Scientist: The target is a beta-galactosidase C-terminal domain-containing protein from Planctomycetota, possibly just one domain of it: MIEEGTWAWLEIGESDLFAGPLPESVACSAFANRELYLVLANYGQAPASVETSGKYVPVAEPSAAGATRWDLEARSLRILRRCDV

The starting binder is a nanobody, numbered sequentially along its chain: QVQLVETGGGLVQAGGSLRLSCAASGRTFSDLPIAWFRQAPGTEREFVALIVGERITDYADSVKGRFVISRDNDKNMAYLQMNSLKSEDTAIYYCGATRPESDIISLDASGFDYWGQGTQVTVSS

In silico complex, binder last:
Amino acid sequence: MIEEGTWAWLEIGESDLFAGPLPESVACSAFANRELYLVLANYGQAPASVETSGKYVPVAEPSAAGATRWDLEARSLRILRRCDV
Amino acid sequence: QVQLVETGGGLVQAGGSLRLSCAASGRTFSDLPIAWFRQAPGTEREFVALIVGERITDYADSVKGRFVISRDNDKNMAYLQMNSLKSEDTAIYYCGATRPESDIISLDASGFDYWGQGTQVTVSS
Repeated sequence: MIEEGTWAWLEIGESDLFAGPLPESVACSAFANRELYLVLANYGQAPASVETSGKYVPVAEPSAAGATRWDLEARSLRILRRCDV
Repeated sequence: QVQLVETGGGLVQAGGSLRLSCAASGRTFSDLPIAWFRQAPGTEREFVALIVGERITDYADSVKGRFVISRDNDKNMAYLQMNSLKSEDTAIYYCGATRPESDIISLDASGFDYWGQGTQVTVSS
């Protein structure tokens, strides 16, 4: 039924990925291919913070300690990979 | 280095459609953000659309519902389908890409390190 690589953010609710509601200026997309990835984009003019339900690492820092709190600069996005540290 | 080449621009009547292509060469990367910007004479480059991976998209308010960004990572191609074109869409369209090692990307032109030469889109009334 569900096809590989066709995960969309609409099929994974925000309540499953985050500890609380996202700030209004923050959008999330998730996709999976062997790993779960999040894109968090802050479209607002002020910094925002997001708390995830699971632990993630930046895709550019795969050896980092996993974290659940993510600070997003104004007008920026981050790309994260799920880790089950 | 990444090299980007835009194609598909041209002259089109208002209400018409065009499909722009952005070919990337050099390093191959499937998860990097690719964006389209545009620049009309006397203006700064304006954000148009962004795609990360194959399905994560964002659009400027002025093009939402009319433009669709997509990519084919196997071919290192990104596409911008432009529908219901208006004279205000007349501009040089550029595709931009970020460095492969970035995980924090600004959502303006400064967040993109590689650019193509641009392709002209002209919408006549």

Where does it sit?

Colleague: Mostly on the target's strands. The binder's CDR3 runs alongside target residues Arg75 to Ile79, forming backbone hydrogen bonds, while CDR2 rests against the target's Ser29, Val39 and Tyr43. All the structures and binding outcomes here are computed, not measured.

Scientist: What does the first step, D103R in CDR3, do?

Colleague: It is predicted to weaken binding. Asp103 lies against the target's Pro58 and Ala60, forms a salt bridge with Arg78 and makes a backbone hydrogen bond with Ile79. The variant has no reliable pose, but arginine probably turns the attraction to Arg78 into repulsion.

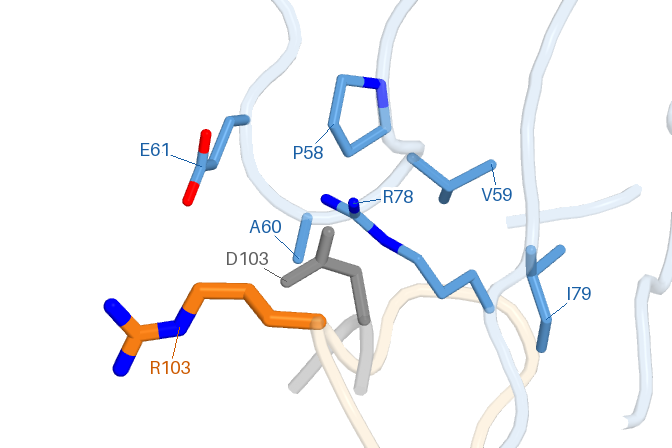
D103R near target Pro58, Arg78 and Ile79, with the old side chain gray, the new one orange and target residues blue. The close-ups each come from a single predicted structure, whose polar contacts are dashed; the text follows the consensus of the predictions, so the two can differ.

Scientist: And R55L, in CDR2?

Colleague: It ranks about the same. Neither arginine nor leucine keeps a steady contact with the target in these models, so the starting design remains the current lead.

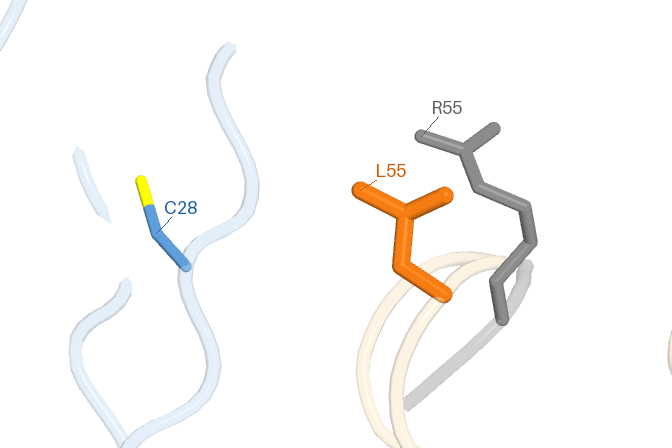
R55L near target Cys28, with the old binder laid onto the new pose.

Scientist: What about I105T in CDR3?

Colleague: Predicted affinity decreases. Ile105 touches the target's Leu77 with its side chain and hydrogen-bonds to it backbone to backbone. The variant's placement is uncertain, but a smaller, more polar threonine would presumably cover that leucine less well.

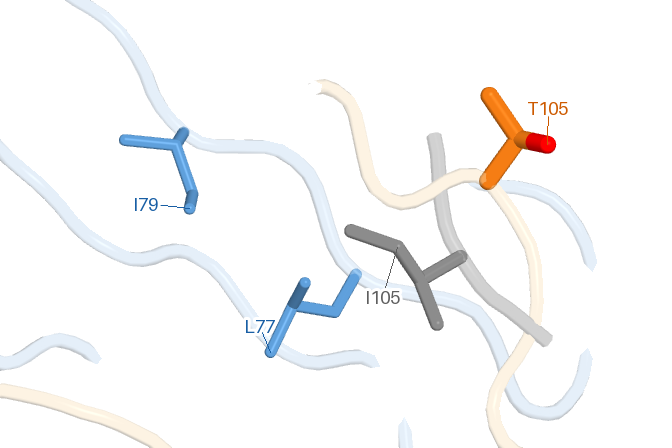
I105T beside target Leu77 and Ile79.

Scientist: How does D31I in CDR1 fare?

Colleague: Its ranking is essentially unchanged, and it isn't kept. Asp31 only grazes the target's Phe31. Isoleucine might seem a better partner for that ring, but no dependable pose emerges to show such a contact.

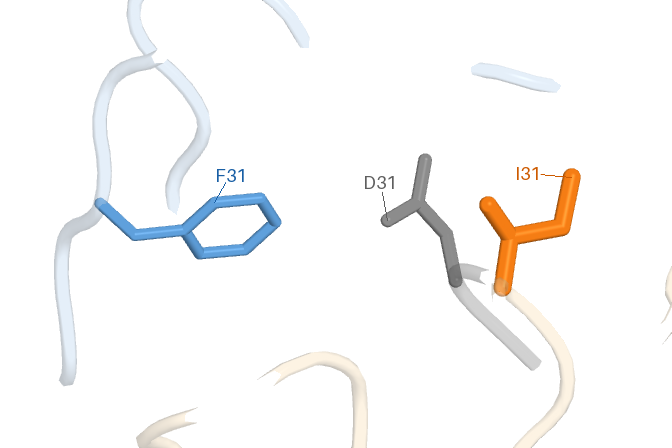
D31I near target Phe31, with the variant laid onto the earlier design's pose.

Scientist: Suppose CDR3 takes L107E.

Colleague: That is predicted to destabilize the complex. Leu107 nestles among the target's Tyr43, Arg75, Ser76 and Leu77, with a backbone hydrogen bond to Arg75. The variant can't be placed with confidence. Despite the nearby arginine, burying a charge there is probably costly.

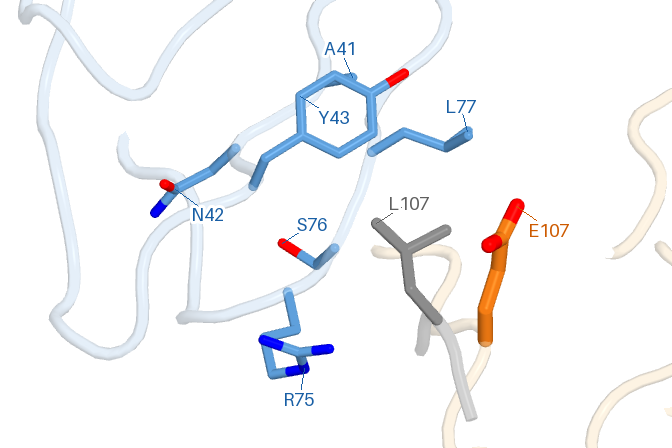
L107E among target Tyr43, Arg75, Ser76 and Leu77.

Scientist: And L107H?

Colleague: It ranks lower, again without a trustworthy pose. With both glutamate and histidine falling short, I infer that the patch around Tyr43 and Leu77 prefers a nonpolar side chain.

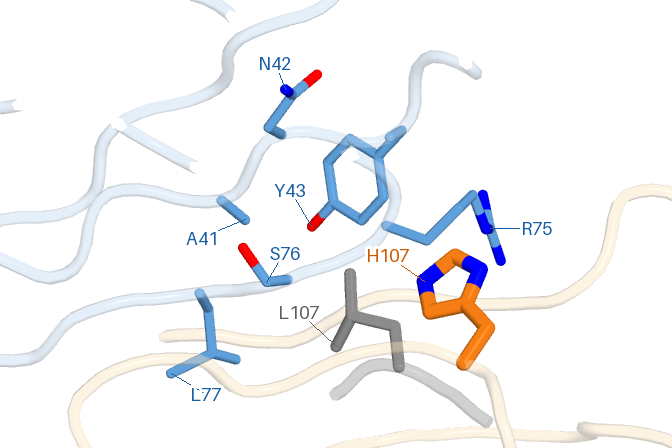
L107H near target Tyr43, Arg75 and Leu77, with the variant laid onto the earlier design's pose.

Scientist: What happens with P33F in CDR1?

Colleague: It is predicted to bind better and becomes the current lead. Neither proline nor phenylalanine steadily touches the target, but the binder's Asp108 gains a salt bridge to the target's Arg75. The effect may be indirect, through the way the loops settle.

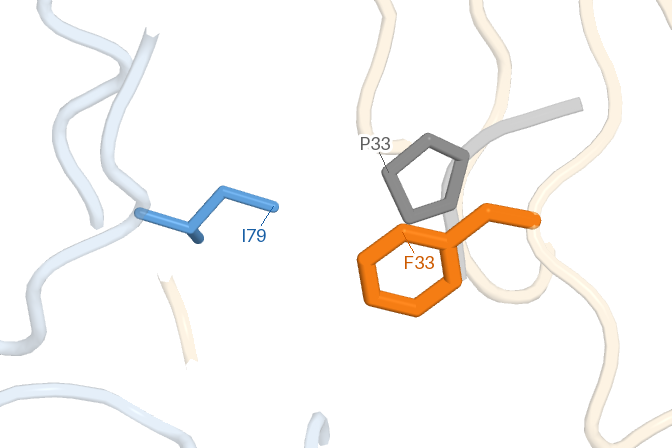
P33F with target Ile79.

Scientist: What about I56L in CDR2 together with I105P in CDR3?

Colleague: The pair ranks far lower. In the current lead, Ile56 now sits against the target's Phe31, Tyr37 and Ile79, while Ile105 still pairs with Leu77. The variant has no reliable pose, and this step alone can't apportion the loss.

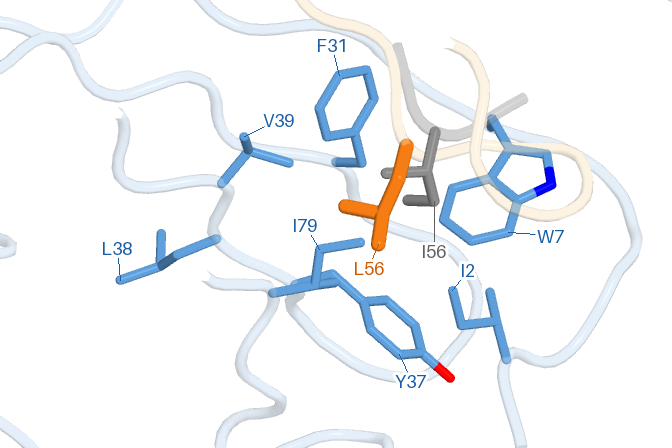
I56L near target Phe31, Tyr37 and Ile79, with the variant laid onto the earlier design's pose.

Scientist: And S106A, in CDR3?

Colleague: Predicted affinity decreases sharply. Ser106 only brushes the target's Arg75 and Ser76, and the variant's pose is uncertain, so the contacts don't explain a drop this large. Perhaps the serine helps hold the loop's shape.

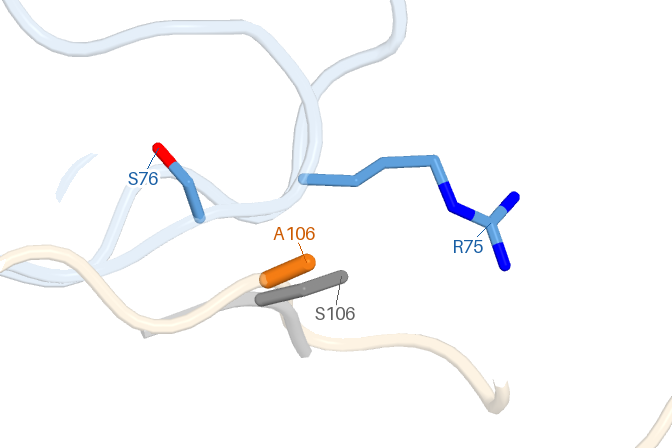
S106A beside target Arg75 and Ser76.

Scientist: What does I56L do alone?

Colleague: It is predicted to bind worse. Position 56 leaves the target's Phe31, Tyr37 and Ile79 for Ala27, Cys28, Ser29, Ala41 and Tyr43, and the binder's Thr28 picks up the target's Gly5. Leucine is just as hydrophobic but branches farther from the backbone, so shape probably matters here.

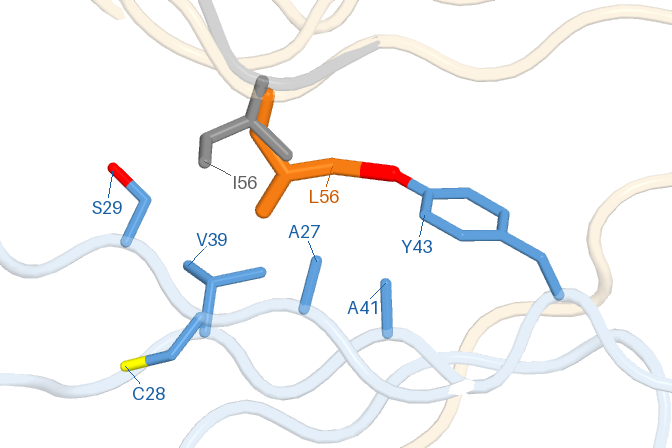
I56L near target Ala27, Ser29, Ala41 and Tyr43, with the old binder laid onto the new pose.

Scientist: How about R55F in CDR2?

Colleague: It is predicted to strengthen binding, and joins P33F in the current lead. Arg55 by now leans on the target's Trp7. Phenylalanine keeps that contact and adds Phe31 and Tyr37 as the pose shifts. A ring among aromatic neighbors plausibly helps, though the shift may contribute too.

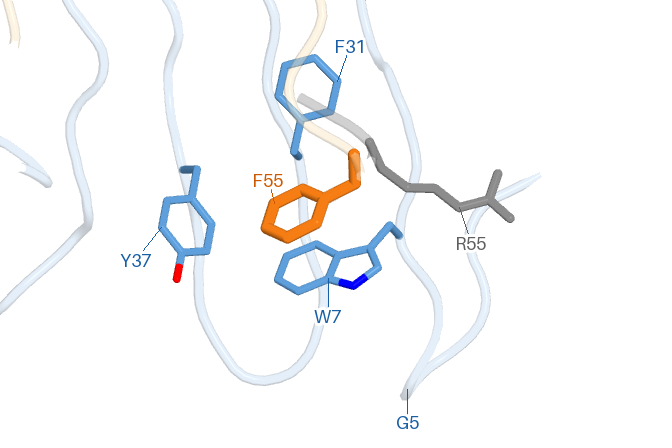
R55F among target Trp7, Phe31 and Tyr37.

Scientist: And I105P by itself?

Colleague: It is predicted to destabilize the complex greatly. Ile105 touches the target's Leu77 and Ile79 and bonds to the Leu77 backbone. No convincing pose remains, but proline lacks an amide hydrogen and restricts the backbone, so it probably disrupts the strand pairing. That could also explain much of the earlier pair's loss.

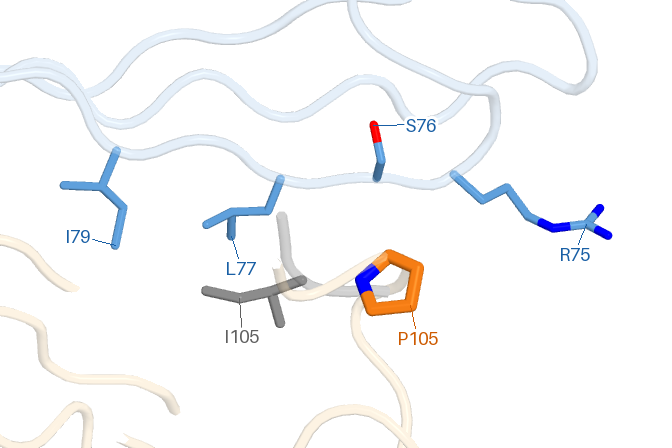
I105P beside target Leu77 and Ile79.

Scientist: What if F33P restores the CDR1 proline while CDR2 takes D58H?

Colleague: Predicted affinity increases, and the current lead takes both mutations. Position 33 still has no steady target contact. Asp58 touches the target's Val39 and Leu77 and hydrogen-bonds to Tyr43. His58 hydrogen-bonds to both Ser29 and Tyr43, and its ring lies against Val39, Ala41 and Tyr43.

Meanwhile, the binder's Tyr59 loses a backbone hydrogen bond to Tyr43, and Ile105 loses touch with Ile79. Histidine seems suited to this partly polar surface, but the credit belongs to the pair.

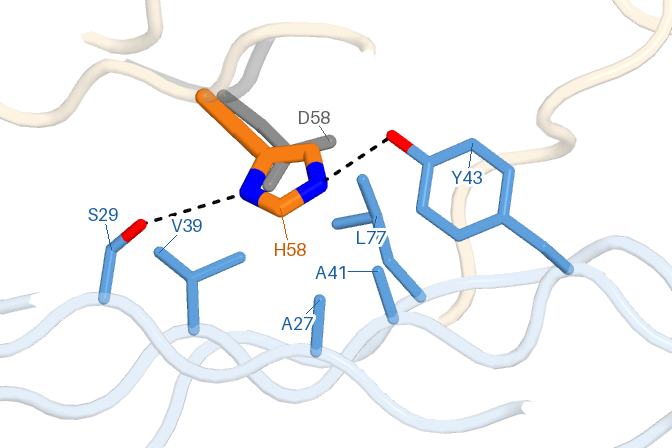
D58H among target Ser29, Val39, Ala41 and Tyr43.

Scientist: What about Y59W in CDR2 with S106T in CDR3?

Colleague: Together they are predicted to bind much worse. Tyr59 only skims the target's Tyr43, whereas Trp59 makes a backbone hydrogen bond to it. Thr106, like serine, just brushes Arg75 and Ser76, and the binder's Leu107 gains contact with Leu77. None of this explains the loss. The alanine result casts suspicion on position 106, but neither mutation is isolated.

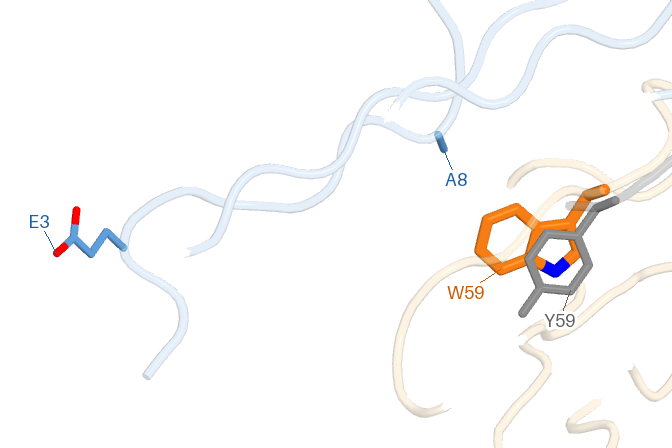
Y59W with target Glu3 and Ala8.

Scientist: And H58S?

Colleague: It ranks lower. Serine gives up histidine's hydrogen bonds to the target's Ser29 and Tyr43 and only grazes Val39, Ala41, Tyr43 and Leu77. The binder's Tyr59 and Leu107 gain backbone hydrogen bonds, to Tyr43 and Arg75 respectively, without making up the difference. Serine is probably too short, and His58 stays.

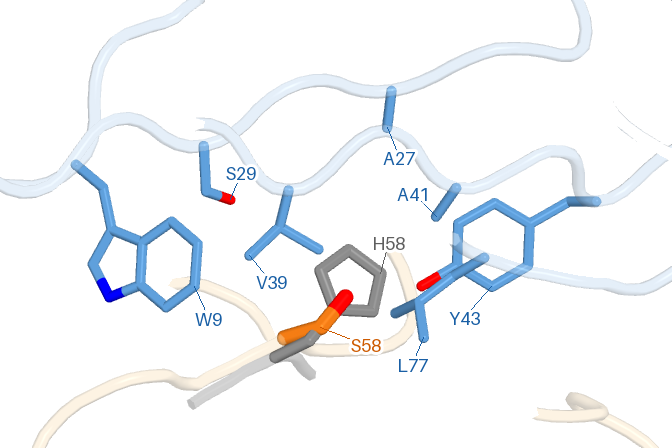
H58S among target Ser29, Val39, Ala41 and Tyr43.

Scientist: What does F55D do?

Colleague: Predicted affinity is about the same, so the current lead keeps Phe55. The ring here rests on the target's Phe31 and Tyr37, while aspartate instead touches Trp7 and hydrogen-bonds to it. One interaction may offset the other, so an aromatic residue doesn't look essential.

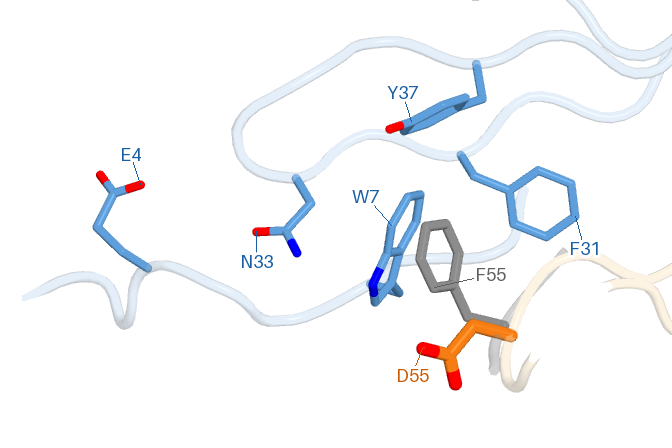
F55D near target Trp7, Phe31 and Tyr37.

Scientist: Which design comes out best overall?

Colleague: The one carrying R55F and D58H, with position 33 back to proline. It ranks far higher than the start, and its interface is modelled with confidence: QVQLVETGGGLVQAGGSLRLSCAASGRTFSDLPIAWFRQAPGTEREFVALIVGEFITHYADSVKGRFVISRDNDKNMAYLQMNSLKSEDTAIYYCGATRPESDIISLDASGFDYWGQGTQVTVSS

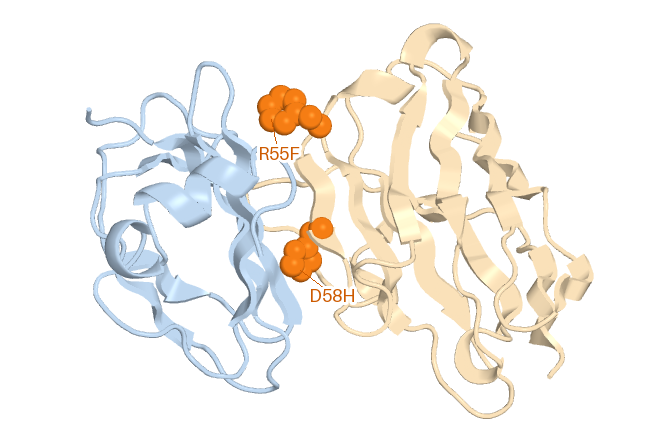
The whole final complex, with the target pale blue, the binder pale orange and side chains that differ from the start as orange spheres.

Scientist: So what does this target want from a binder?

Colleague: The predictions favor a CDR3 that pairs with the strand around the target's Arg75 and Leu77, with nonpolar Ile105 against Leu77 and Leu107 against Tyr43. They favor an acidic Asp103 facing the target's Arg78, even with Glu61 close by, and keeping Ser106. The binder's Asp108 adds a salt bridge to Arg75.

In CDR2, they favor beta-branched Ile56 against the target's Phe31, Tyr37 and Ile79, and His58, which reaches Ser29 and Tyr43 while covering Val39 and Ala41. Position 55 is more forgiving, with phenylalanine and aspartate ranking alike.

On the binder, they argue against a positive charge at 103, threonine or especially proline at 105, alanine at 106, polar replacements at 107, leucine at 56 and a side chain as short as serine at 58.